A glycine sat at the heart of this site, on a CopC domain-containing protein from Caulobacterales. With no side chain, it left a stretch of backbone open to a partner, flanked by acidic residues on one side and hydrophobic ones on the other. The partner here was a helical minibinder of 70 residues.

Target sequence: MPIKIKTQRTGRAVLMSVGLLCASFAMAQAHTMERAVSIASNAVLQTAPETFTVSYVHPARFGSVQLRTATGETVPIRYQPPANATTTFTIPLPKLAPDSYRLTWRVIAEDGHVMTGNVTFTIARR

Starting binder: DPDRLFRQDRFYRLLALLREFLREGGGDNPGDLAAFRAILAGFSPEDRQEFFDELREEFPEDELRELFGQ

Predicted starting complex, target first:
Amino acid sequence: MPIKIKTQRTGRAVLMSVGLLCASFAMAQAHTMERAVSIASNAVLQTAPETFTVSYVHPARFGSVQLRTATGETVPIRYQPPANATTTFTIPLPKLAPDSYRLTWRVIAEDGHVMTGNVTFTIARR
Amino acid sequence: DPDRLFRQDRFYRLLALLREFLREGGGDNPGDLAAFRAILAGFSPEDRQEFFDELREEFPEDELRELFGQ
Repeated sequence: MPIKIKTQRTGRAVLMSVGLLCASFAMAQAHTMERAVSIASNAVLQTAPETFTVSYVHPARFGSVQLRTATGETVPIRYQPPANATTTFTIPLPKLAPDSYRLTWRVIAEDGHVMTGNVTFTIARR
Repeated sequence: DPDRLFRQDRFYRLLALLREFLREGGGDNPGDLAAFRAILAGFSPEDRQEFFDELREEFPEDELRELFGQ
């Protein structure tokens, strides 16, 4: 009666596998968009906005921005971004005629990851 | 030396991101270049030279000069 062989380790190995999958999913979630924008995508605005603001949870450096019309014409934007990494970017917009627009931008996280965003919006004719 | 290993890990990760950025044509945008230049300014001159040496094996030096020339 003195020898008892315990070979019961299989159940715990299965539980460890589930924990690993949850950690991997959490890492993928950490790379998703944690940002807020002042113009929601697909918004229909009655007045041309004077600015577009985007905010991030962590400081980043502004890279670039482009605004295009519905026909693909580029609308120039003059923006002097902050010199240092920051969480909030307020981009001045030119006087926009009634049309549909796509605004795309890039910011670079401090570790070098490029984060790209876009919104579409329409300025209603009057 | 854990400080040396940490610096090597940070260096290697940024090198991979710079390769990806340049392969996607990101060197065409001055704002994106300025942002990466500012990140690179946080590295020693020796590390910046090593970034350049690694990248020139794949990318034209004219392209890299704009990234590293500040």

All the complexes were modeled, so both structures and binding outcomes are predictions rather than measurements.

At the start, Leu17 on the binder's first helix rested against that glycine, Gly112, and its neighbor His113. From the second helix, Asp32 formed hydrogen bonds with the target's Ser64 and a salt bridge with Arg106, while Ala35, Phe36, Ala38 and Ile39 supplied nonpolar packing. Each mutant was built from, and compared with, the best binder so far, called the working design.

## Mutant 1: Leu14Gln and Phe36Trp

With Leu14Gln and Phe36Trp, predicted binding went down. Phe36 had lain across the target's Ile108, Gly112 and Val114, and the larger tryptophan lost Val114, perhaps because it fitted the patch less well. Position 14, on the first helix, only grazed the target before and after. Neither mutation was kept.

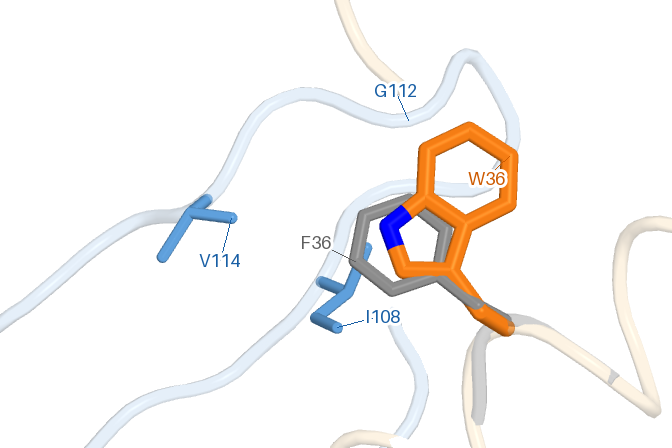
Phe36Trp beside Ile108, Gly112 and Val114, with the old side chain in gray, the new one in orange and target residues in blue. Dashes in these pictures mark polar contacts in a single prediction; the description keeps to bonds found in a majority of the models.

## Mutant 2: Leu17Asn and Glu54Arg

With Leu17Asn and Glu54Arg in place, the binder was predicted to outbind the working design by a wide margin. Asn17 preserved leucine's packing against the target's Gly112 and His113, and its amide added a hydrogen bond to the backbone of Asp111. The binder's Arg13 and Leu14 also settled against Asp111, with Arg13 forming a salt bridge.

Position 54, on the third helix, had no lasting contact in either form, so Asn17 seemed the likelier cause, though it was not tested alone. Both mutations were carried forward.

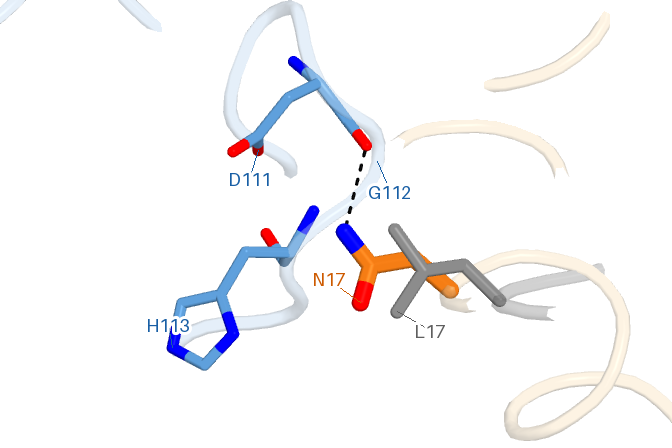
Leu17Asn with the target's Asp111, Gly112 and His113.

## Mutant 3: Leu14His and Asn17Arg

The predicted effect of Leu14His with Asn17Arg was strongly unfavorable. Leu14 and Asn17 had both hydrogen-bonded to the backbone of the target's Asp111. The mutant could not be placed reliably, so its contacts were unknown. A long, charged arginine may have been hard to accommodate there, but histidine could share the blame. Both were dropped.

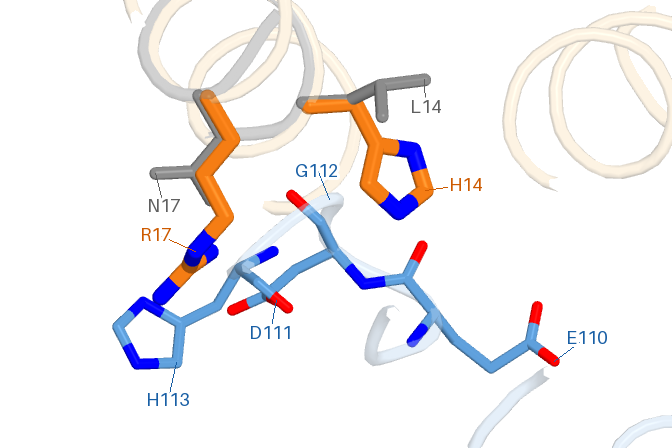
Asn17Arg and Leu14His laid onto the earlier pose, near the target's Glu110, Asp111, Gly112 and His113.

## Mutant 4: Arg10Gln and Gly31Ala

The thing to know about Arg10Gln and Gly31Ala is that they left the modeled interaction about as strong as before. On the second helix, alanine's added methyl group turned a glancing contact into packing against the target's Gly63 and Ser64, while the binder's Asp32 lost touch with Gly63. Position 10, on the first helix, only brushed the target's Glu110 either way. The working design stood.

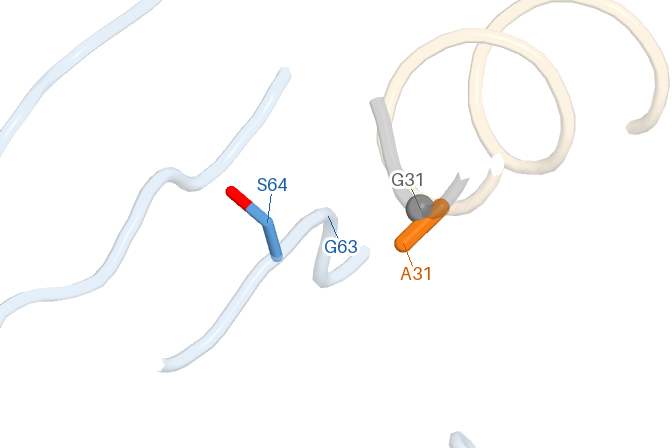
Gly31Ala beside the target's Gly63 and Ser64, with the old binder laid onto the new pose.

## Mutant 5: Leu14Tyr and Asn29Gln

Here Leu14Tyr and Asn29Gln kept predicted binding steady. Tyr14 retained leucine's packing and hydrogen bond with the target's Asp111, a bond that ran between backbones and needed no particular side-chain group. In a binder loop, the longer Gln29 reached the target's Ser64. The binder's Phe21 also met Val114 and its Ile39 met Ile108, yet these additions brought no net gain, and the pair was set aside.

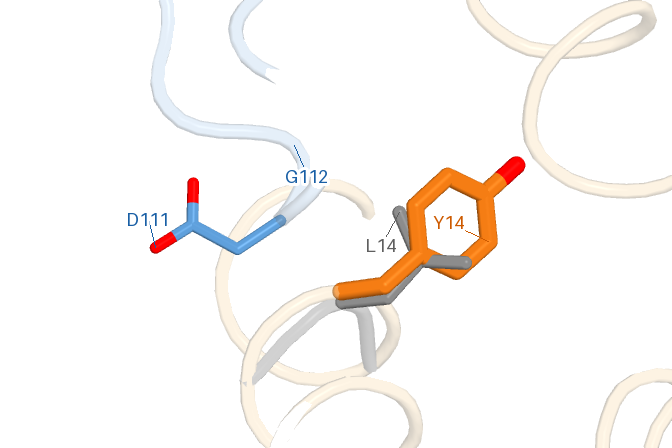
Leu14Tyr with the target's Asp111 and Gly112.

## Mutant 6: Asn17Phe and Asn29Asp

Asn17Phe with Asn29Asp came out neutral for computed binding. Phe17 gave up asparagine's hydrogen bond but lay against the target's Asp111, Gly112 and His113, and Asp29 reached Ser64. The binder's Leu14 stopped packing against Asp111, as did Ile39 against Arg61. New packing may have offset these losses, suggesting that the hydrogen bond was replaceable. Neither mutation was adopted.

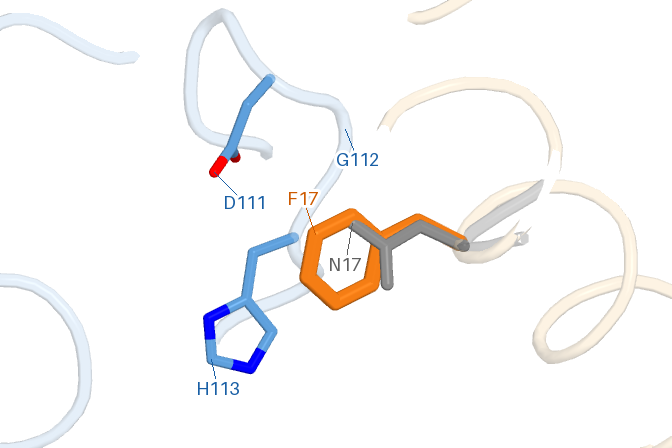
Asn17Phe beside the target's Asp111, Gly112 and His113, with the old binder laid onto the new pose.

## Mutant 7: Asp32Trp and Ile39Tyr

With Asp32Trp and Ile39Tyr, predicted binding fell steeply. Asp32 had held the target's Ser64 and Arg106, and Ile39 had leaned on Arg61 and Glu110. No dependable arrangement emerged for the mutant. Tryptophan cannot reproduce a carboxylate's salt bridge, and both new rings added bulk, so either mutation could have done the damage. Both were discarded.

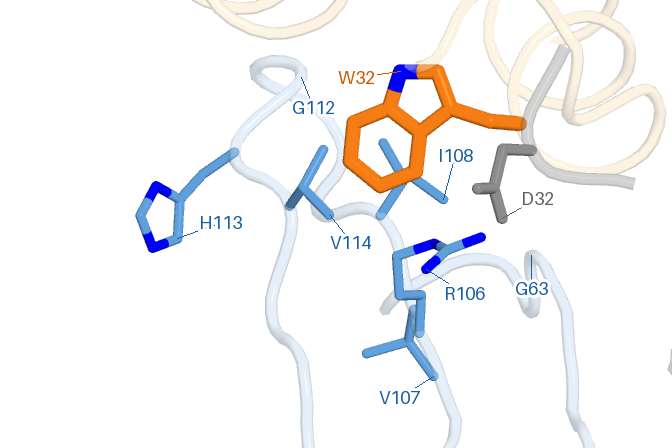
Asp32Trp laid onto the earlier pose, among target residues including Gly63, Arg106, Ile108 and Val114.

## Mutant 8: Asn29Gln and Gly42Ser

With Asn29Gln and Gly42Ser in place, the modeled binder outperformed the working design. Asn29 had only skimmed the target's Ser64 and Arg106, whereas glutamine, one methylene longer, packed against Ser64. The binder's Phe21 again met the target's Val114. Position 42, on the second helix, made no stable contact before or after.

Gln29 had brought no gain alongside Tyr14, so either tyrosine had masked its benefit or Ser42 helped indirectly. Both Asn29Gln and Gly42Ser joined the working design.

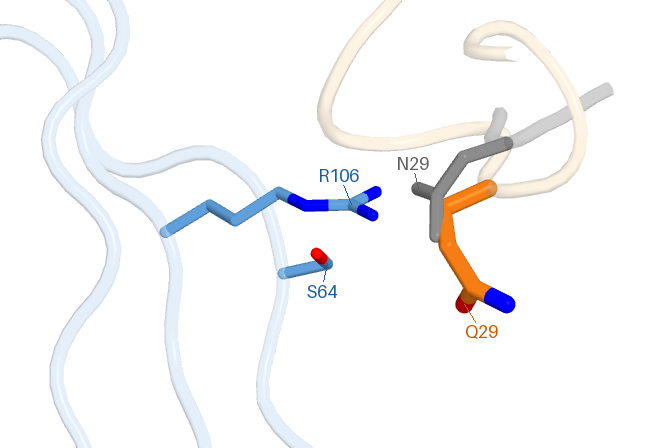
Asn29Gln with the target's Ser64 and Arg106.

## Mutant 9: Ile39Val and Pro45Ala

The computed effect of Ile39Val with Pro45Ala was highly unfavorable. Ile39 had packed against the target's Arg61 and Glu110, charged residues whose side chains also offer nonpolar stems. Valine, one carbon smaller, hardly reached them. Position 45, on the third helix, stayed clear of the target, although losing proline could have affected the binder's shape. The pair was rejected.

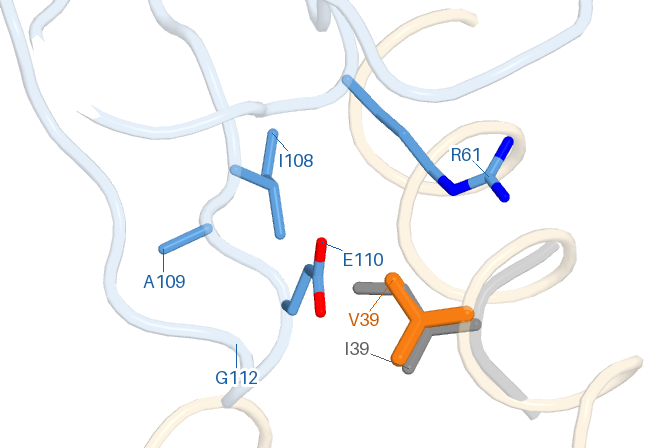
Ile39Val with the target's Arg61, Ile108, Ala109, Glu110 and Gly112.

## Mutant 10: Ile39Val and Phe43Tyr

The main point about Ile39Val with Phe43Tyr is that it greatly weakened the predicted interaction. Val39 kept the target's Glu110 but lost Arg61, while Tyr43, in a binder loop, gained only faint contact with Glu110 and Asp111. The binder's Arg13 lost its salt bridge, and Phe21 left the target's Val114. Two large declines sharing valine pointed toward position 39, and isoleucine stayed, as did Phe43.

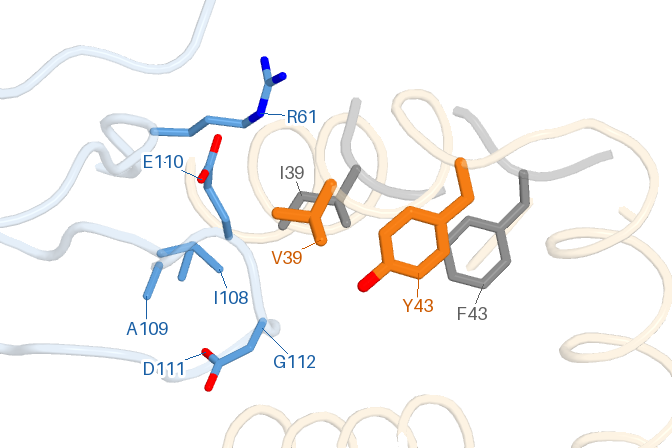
Ile39Val and Phe43Tyr among target residues including Arg61, Glu110 and Asp111.

## Mutant 11: Asp32Trp and Ile39Tyr revisited

Here Asp32Trp and Ile39Tyr, now in the design carrying Gln29 and Ser42, sharply lowered predicted binding. Again the model found no trustworthy placement. The newer residues apparently could not make up for replacing Asp32, with its bonds to the target's Ser64 and Arg106, together with Ile39. The working design was unchanged.

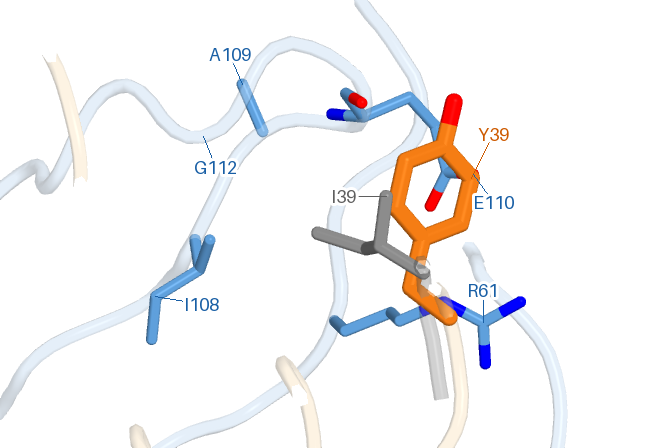
Ile39Tyr laid onto the earlier pose, near the target's Arg61, Ile108, Ala109, Glu110 and Gly112.

## Mutant 12: Phe36Met and Phe43Tyr

Phe36Met with Phe43Tyr was neutral for predicted binding. Flexible, nonpolar methionine kept phenylalanine's contacts with the target's Ile108 and Gly112 but missed Val114, and position 43 made no lasting contact. The binder also lost Leu14's backbone hydrogen bond and the packing of Phe21 and Gln29.

The contacts did not explain why this cost so little, and the result made Val114 a doubtful explanation for the first mutant's decline. Neither mutation was kept.

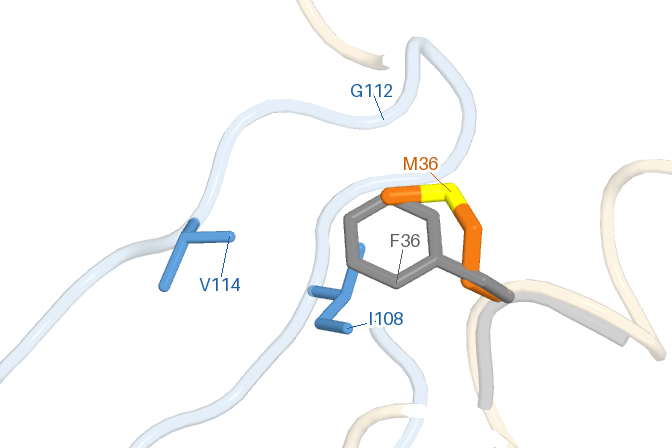
Phe36Met with the target's Ile108, Gly112 and Val114.

## Mutant 13: Phe36Asn and Ile39Phe

With Phe36Asn and Ile39Phe, computed binding dropped a long way. The original residues had covered the target's hydrophobic patch around Ile108 and the adjoining Arg61 and Glu110, while the mutant's position was too uncertain to read. Small, polar asparagine probably suited that patch poorly, and a ring at position 39 may have been too bulky. Both were abandoned.

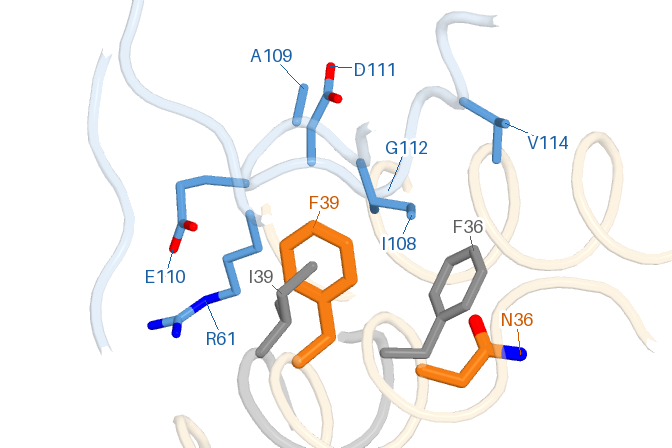
Ile39Phe and Phe36Asn laid onto the earlier pose, among target residues including Arg61, Ile108, Glu110 and Val114.

## Mutant 14: Asp28Asn and Asp32Ser

With Asp28Asn and Asp32Ser in place, the binder was expected to fall far short of the working design. Asp28, in a loop, and Asp32 had both formed salt bridges with the target's Arg106. Asn28 held no stable contact, and the shorter Ser32 lost the hydrogen bonds to Ser64 as well. The binder's Gln29 shifted onto Arg106, but a neutral amide was presumably a poor substitute for negative charge. Both aspartates stayed.

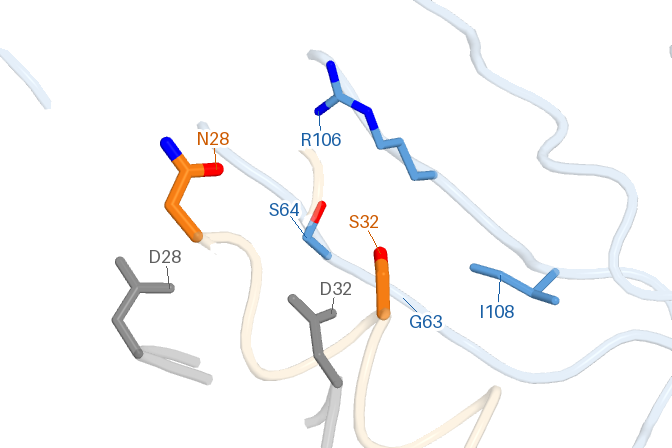
Asp32Ser and Asp28Asn with the target's Gly63, Ser64, Arg106 and Ile108.

## Mutant 15: Leu14Gln and Ala38Val

The prediction for Leu14Gln with Ala38Val was strongly unfavorable. Gln14 still touched the target's Asp111 but traded the backbone hydrogen bond there for one to the backbone of Glu110, and the binder's Arg13 stopped packing against Asp111. Val38 met the target's Arg61 as alanine had. Its branched side chain may have strained the helix, but these modest contact changes did not clearly explain so large a loss. Neither was retained.

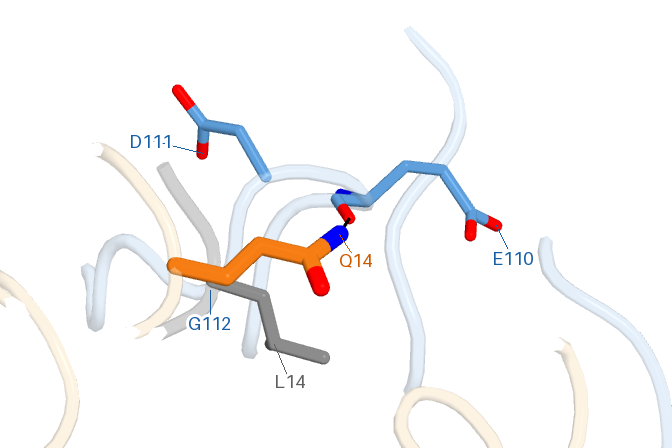
Leu14Gln with the target's Glu110, Asp111 and Gly112.

## Mutant 16: Leu14Tyr and Asn17Ser

The thing to know about Leu14Tyr with Asn17Ser is that it weakened the modeled interaction. Tyr14 kept leucine's contacts, but Ser17 touched only the target's Gly112, losing His113 and the hydrogen bond to Asp111. Serine may have been too short to offer either asparagine's bond or phenylalanine's packing. New contacts from the binder's Arg10 to Glu110 and Asp111 did not compensate, and the pair was dropped.

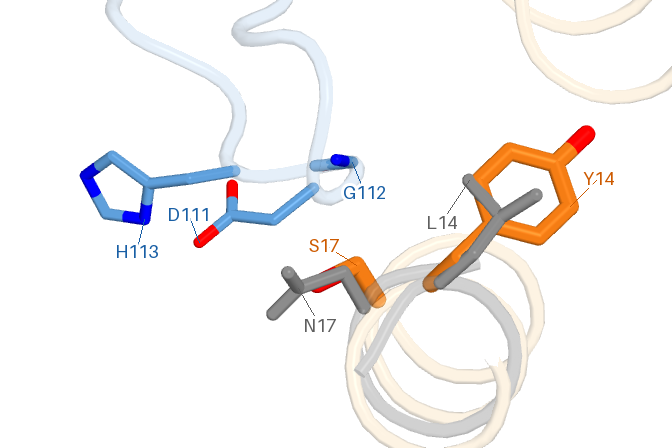
Asn17Ser and Leu14Tyr with the target's Asp111, Gly112 and His113.

## Mutant 17: Leu14Tyr and Phe21His

Here Leu14Tyr and Phe21His lowered predicted binding. Tyr14 still held the target's Asp111, and His21, on the first helix, still touched Val114, though its more polar ring was perhaps a poorer match for valine. The binder's Arg10 again gained contacts, while Gln29 left the target's Ser64. Since no mutant containing Tyr14 improved, tyrosine may have carried its own cost. Neither mutation was kept.

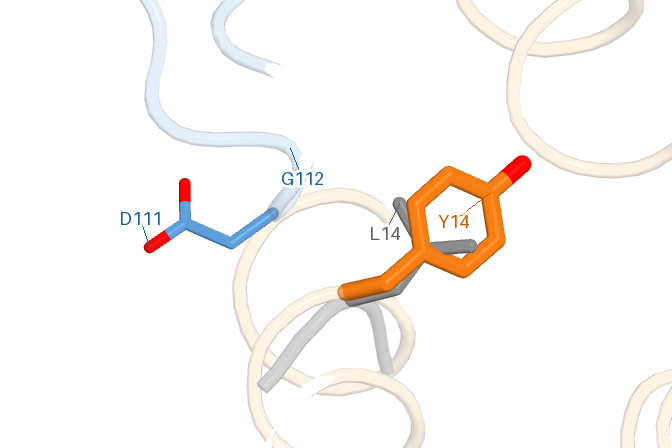
Leu14Tyr beside the target's Asp111 and Gly112.

## What this target wants

The best design was mutant 8, carrying Leu17Asn, Asn29Gln, Gly42Ser and Glu54Arg. It was predicted to bind far better than the starting binder, with a confidently modeled interface.

Final binder: DPDRLFRQDRFYRLLANLREFLREGGGDQPGDLAAFRAILASFSPEDRQEFFDRLREEFPEDELRELFGQ

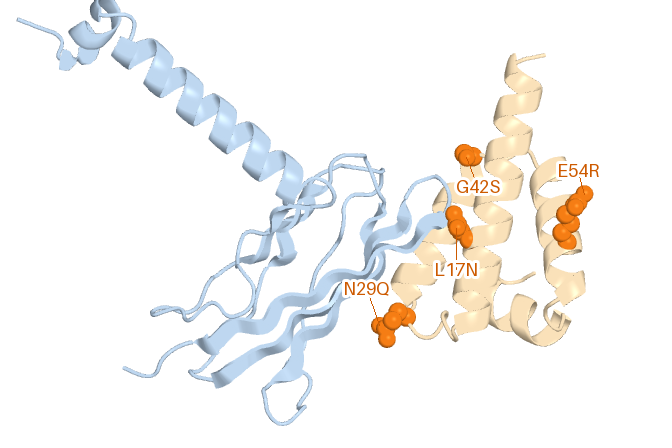
The whole final complex, with the target in pale blue, the binder in pale orange and side chains that differ from the start as orange spheres.

On the binder's first helix, the predictions favored Arg13, Leu14 and Asn17 gathered around the target's Asp111, supplying charge pairing, packing and hydrogen bonds to its backbone. Position 17 appeared to work with either a hydrogen-bonding amide or a broad phenyl ring, and nonpolar Phe21 suited the target's Val114.

In the loop and second helix, they favored acidic Asp28 and Asp32 facing the target's Arg106, with Asp32 and Gln29 also engaging Ser64. Position 36 called for a nonpolar side chain such as phenylalanine or methionine over the target's Ile108 and Gly112, and position 39 for isoleucine against Arg61 and Glu110. Small alanines at 35 and 38 completed that face.

Because mutations came in pairs, the warnings are inferences. The predictions argued against removing the two aspartates, shrinking Ile39 or making it aromatic, and using serine or arginine at 17. They also discouraged glutamine or histidine at 14, histidine at 21, asparagine or tryptophan at 36, and valine at 38.